Student: What is the target, and where does the binder sit on it?

Tutor: It is TsaB from Pseudobdellovibrionaceae, the dimerization subunit of the tRNA threonylcarbamoyltransferase complex. The site is mostly helical, with neighboring loops, and mixes hydrophobic, polar and charged side chains.

Student: The target sequence is MIILSCDTSTLLGSVAIHKDGQLLVEKSLMRQGSHSDALNLLIKDCLDQAKLNLNNIDLFATGLGPGSFTGIRISFNTMKTLAMTFAKPMAGIDSLKSLAYLNRNARPTENSEICCAINAFKNMLYIATYKIEGESVFETRPPQVVRVQELNNFLQTPILFVGDGYFAYENYLKTHCGDKLIRNENIHDYPTAVAVGHCASLENKFFHWSELLPLYLRASEAEENLNGIKYQPL

The starting minibinder, with 83 residues, is MSKEIEKDLKEFFRDMDGDELKSAEKVLELIKEAIKAMEKKLKKAKRDGGDDEYIKQLEDDLKSAREFYKMVKKIYKEAKKER

How are its variants judged?

Tutor: Each is compared with the baseline, the best design so far. All structures and effects on binding are computed, not measured.

Student: Take L9V+E20K. Binder L9 lies against target M84 and W209, while binder E20 touches target I74 and forms a salt bridge with R73.

Tutor: That is predicted to impair binding severely, and no reliable placement emerges. Lysine probably repels R73, and valine may fall short of leucine's partners, but the effects cannot be separated.

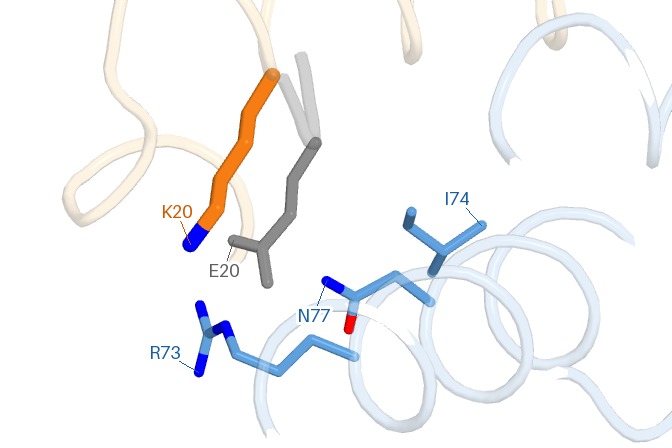
E20K near target R73, I74 and N77, with the old side chain gray, the new one orange and target residues blue. Throughout, dashed lines are the polar contacts of just the one model drawn; the text follows the consensus of the predictions, so the two can differ.

Student: What about L30Y+A34M? Binder L30 meets target N40, I43 and K44. Binder A34 touches target L54 and has a backbone hydrogen bond to N53.

Tutor: The pair is predicted to destabilize the complex greatly, leaving the binder's position uncertain. Both side chains grow, so crowding is plausible.

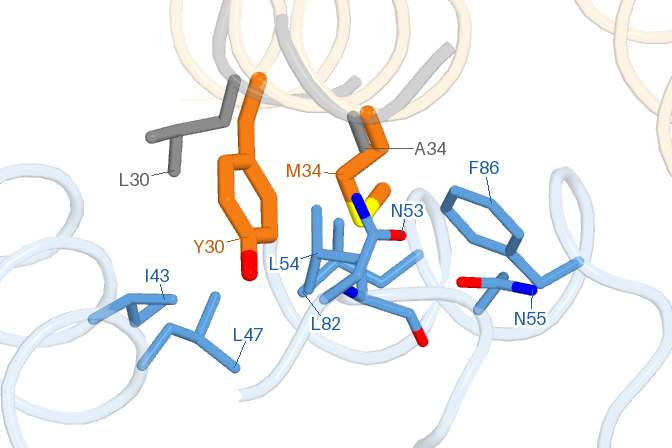
L30Y+A34M laid onto the earlier pose, with target I43, L54 and F86 among the residues drawn.

Student: E20R+A37I replaces the partner of target R73, along with a binder alanine that grazes target N53.

Tutor: It is predicted to be very harmful, again without a trustworthy pose. Both designs with a positive charge at binder position 20 suggest repulsion from R73, although each carries a second mutation.

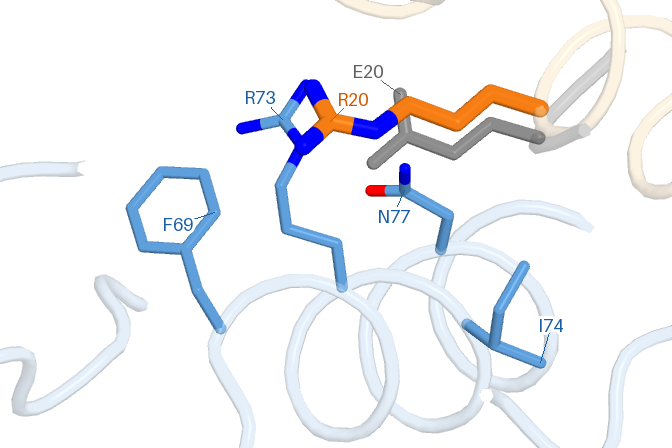
E20R laid onto the earlier pose, near target F69, R73, I74 and N77.

Student: And D8Q+A34T? Binder D8 rests against target W209, and A34 sits by target N53 and L54.

Tutor: Binding is predicted to be impaired sharply. Binder Q8 only brushes target W209 and S210. Binder T34 touches target L54, N55 and F86 but lacks the backbone bond to N53. Either loss could matter.

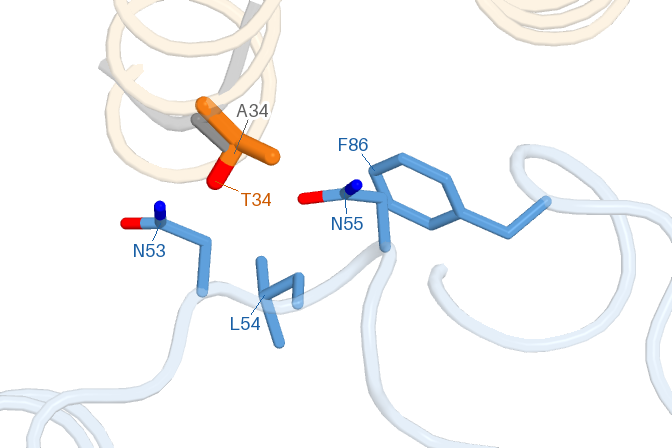
A34T beside target N53, L54, N55 and F86.

Student: L9F+F68D changes the leucine against target M84 and W209, and a phenylalanine on the binder's third helix that touches target T85.

Tutor: Together they are predicted to be harmless, with no real gain. Both new residues keep those partners, though binder A65 loses target F86. Position 68 may not need a ring, unless one mutation masks the other.

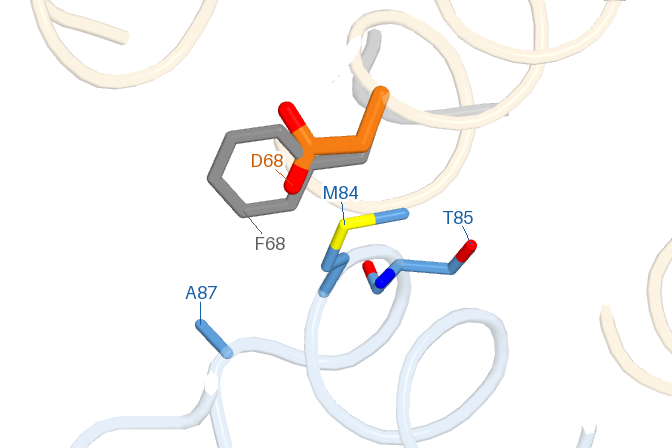
F68D beside target M84, T85 and A87.

Student: How does A37I+M38K fare? Binder A37 skims target N53, and binder M38 contacts target N55.

Tutor: It is predicted to destabilize the complex. Binder I37 now leans on N53, and K38 retains N55. The backbone bond from binder A34 moves from N53 to N55, and binder K26 reaches target D37, while binder E20 and A65 lose target I74 and F86. Such scattered changes suggest a slight, unfavorable shift of the binder.

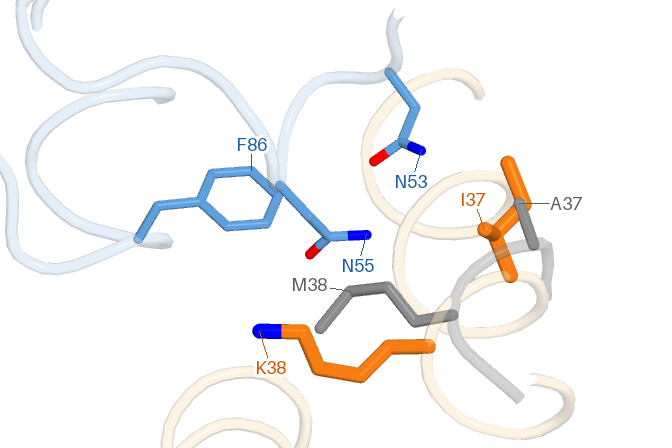
A37I+M38K near target N53, N55 and F86.

Student: Consider S23Q+M38N. Binder S23 touches target S36, and M38 lies on target N55.

Tutor: This is predicted to be strongly harmful. Binder Q23 keeps S36 and hydrogen-bonds to target N40 and T78, and binder N38 bonds to N55. However, binder L30, A34 and A65 lose their links to target K44, N53 and F86, respectively. The new bonds may come at the expense of the overall fit.

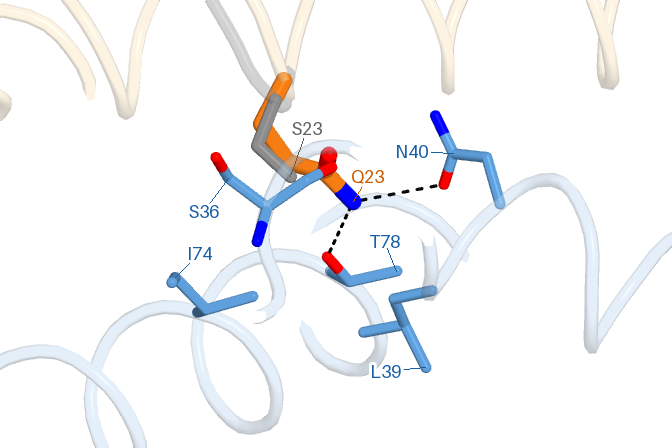
S23Q among target S36, L39, N40, I74 and T78.

Student: A34K+A65L replaces two binder alanines, one by target N53 and L54, the other against target F86.

Tutor: The pair is predicted to impair binding badly, and the model cannot place the binder with confidence. One or both positions may lack room for a long side chain.

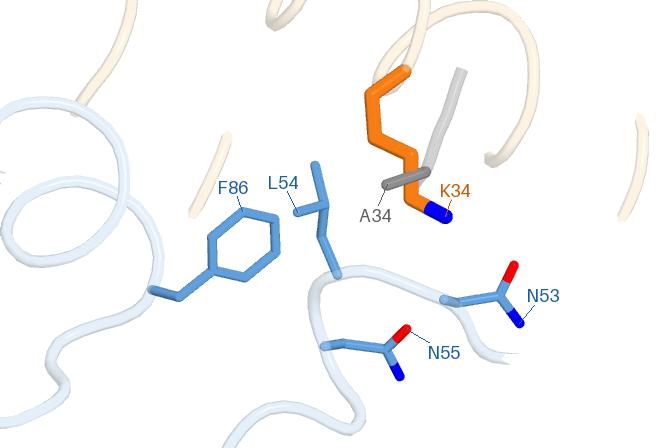
A34K near target N53, L54, N55 and F86.

Student: What happens with D8N+S23N, at the binder residues touching target W209 and S36?

Tutor: It is predicted to improve binding and becomes the baseline. Binder N8 stays on W209. Binder N23 trades S36 for target I74 and hydrogen-bonds to target N40 and T78, while binder D15 gains a salt bridge with target R73. Glutamine makes the same hydrogen bonds, so the shorter asparagine may supply them with less strain. The accompanying mutations differ, though, and neither asparagine can claim the credit alone.

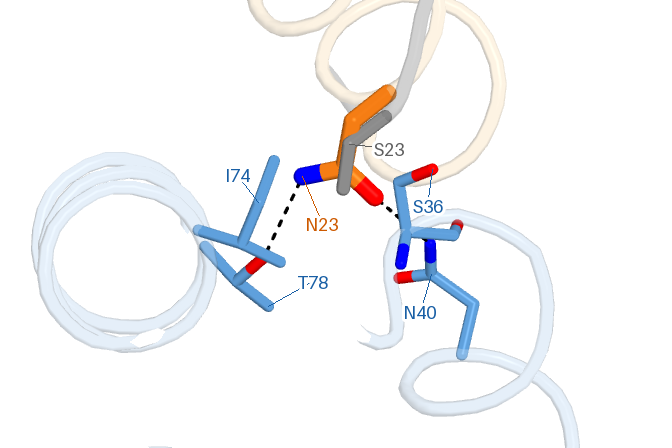
S23N among target S36, N40, I74 and T78.

Student: On that baseline, what does A34T do alone? The alanine still meets target N53 and L54.

Tutor: It is predicted to be harmful. Threonine touches target L54, N55 and F86, but the backbone bond to N53 disappears, as does the bridge from binder D15 to target R73. Its branched side chain may nudge the helix in this setting.

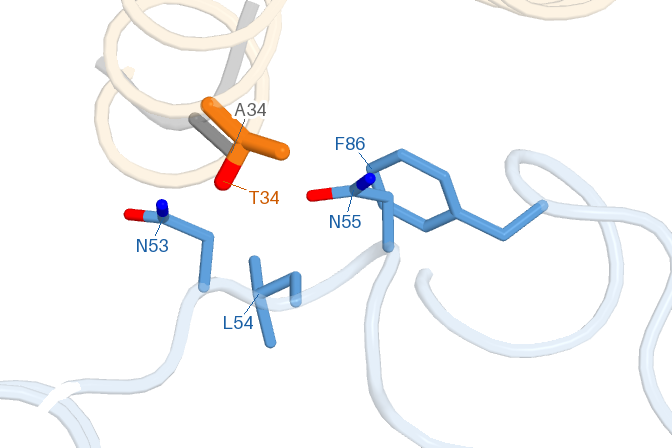
A34T with target N53, L54, N55 and F86.

Student: Then K26L+L30F? In the baseline, binder K26 contacts target N40, and binder L30 contacts target I43.

Tutor: These are predicted to destabilize the complex substantially. Binder L26 hardly reaches N40, while F30 spreads across target I43, K44 and L54. Binder E20 gains a hydrogen bond to target N77, but binder D15 and E33 lose their salt bridges to target R73 and K44. The ring may be too bulky, as suspected for tyrosine, or leucine may suit its polar surroundings poorly.

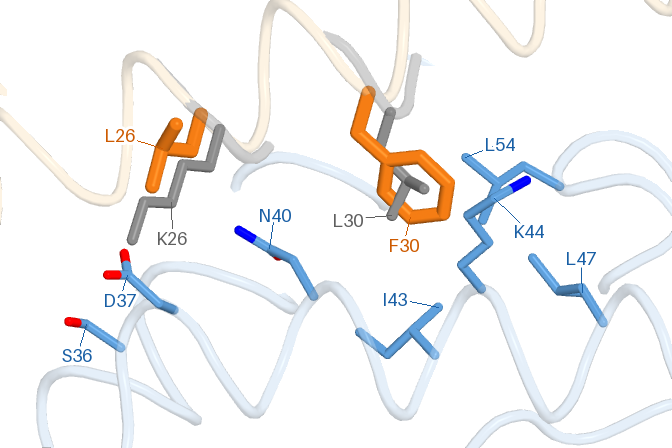
K26L+L30F near target residues including N40, I43, K44 and L54.

Student: V72D alters a valine on the binder's third helix that has only glancing contact with target T81 and T85.

Tutor: It is predicted to be highly harmful. The binder adopts another pose, where D72 forms a salt bridge with target R73 and a hydrogen bond with N77. A charge is probably ill suited to the valine's original surroundings, and the new bonds apparently do not compensate for the move.

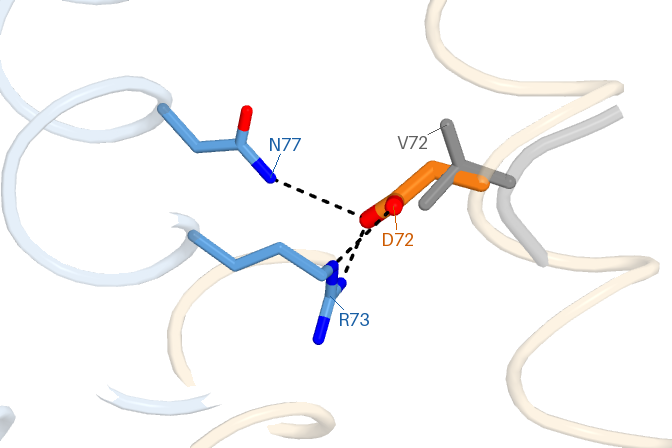
V72D with target R73 and N77, the old binder laid onto the new pose.

Student: What about F68M? Binder F68 currently lies against target T85 and A87.

Tutor: That mutation is predicted to stabilize the complex, and it joins the baseline. Methionine keeps T85 and gives up A87, so the contacts do not explain the gain. A flexible chain may settle here more easily than a ring.

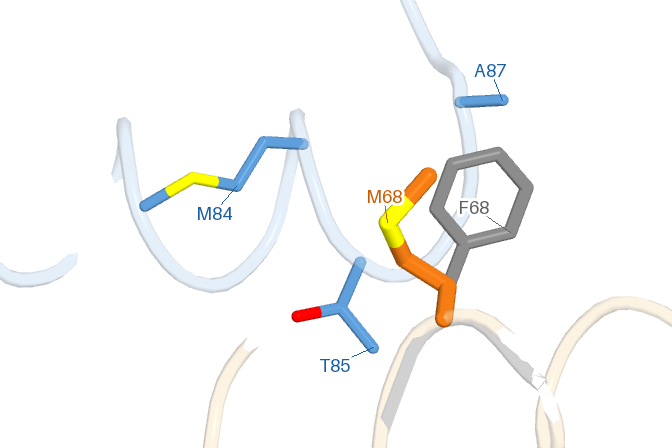
F68M beside target M84, T85 and A87.

Student: E33D shortens the binder's salt-bridge partner for target K44.

Tutor: It is predicted to be harmless, leaving binding about level, and is not kept. Aspartate has no persistent contact with the target, which suggests that this bridge contributes little.

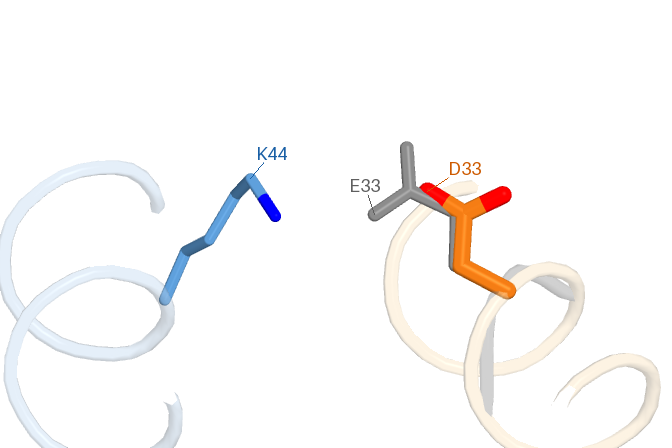
E33D near target K44.

Student: And V27T+A34T? Binder V27 nestles against target T78, T81 and L82, and A34 retains target N53 and L54.

Tutor: The combination is predicted to be neutral, so the baseline stands. Binder T27 keeps T81 and L82 and hydrogen-bonds to target N40, which also gains a backbone bond from binder N23. Binder T34 bonds to the backbone of target L54 and touches N55 and F86. These bonds may offset threonine's earlier cost at position 34, though the baseline has also changed since then.

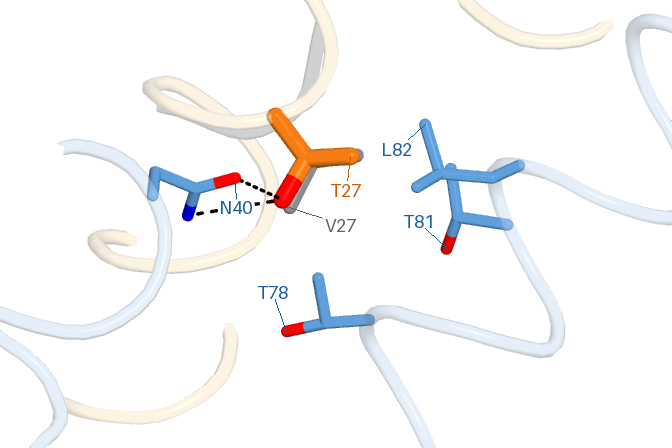
V27T among target N40, T78, T81 and L82.

Student: Which design comes out best overall?

Tutor: The one carrying D8N+S23N+F68M, which is predicted to improve binding greatly over the start, with a confidently modelled interface. Its sequence is MSKEIEKNLKEFFRDMDGDELKNAEKVLELIKEAIKAMEKKLKKAKRDGGDDEYIKQLEDDLKSAREMYKMVKKIYKEAKKER

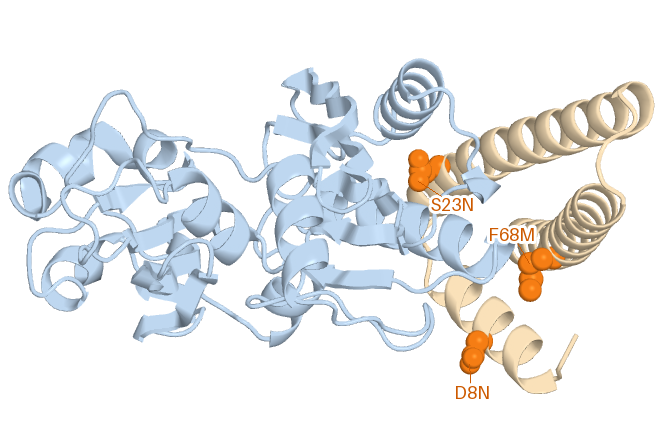
The final complex, with the target pale blue, the binder pale orange and side chains that differ from the start as orange spheres.

Student: So what does this target want from a binder?

Tutor: The predictions favor a hydrophobic face with well-placed polar partners. Binder L9 and F12 cover target M84, with L9 also reaching W209, and binder V27, L30 and I31 line the patch formed by target I43, L82 and F86. F12 and I31 are never mutated, so their role rests on contacts alone.

For target R73, the predictions favor acidic residues at binder positions 15 and 20. They favor asparagine at binder position 23, bonding to target N40 and T78, together with asparagine at 8 beside target W209. Methionine is preferred to phenylalanine at binder position 68, and alanine is the safest choice at 34, where threonine is tolerated in only one setting. The bridge from binder E33 to target K44 appears dispensable.

They disfavor aspartate at binder position 72 and, judging from paired mutations only, positive charge at 20, rings at 30 and long side chains at 34. Extra contacts seem worthwhile only when the rest of the binder stays seated.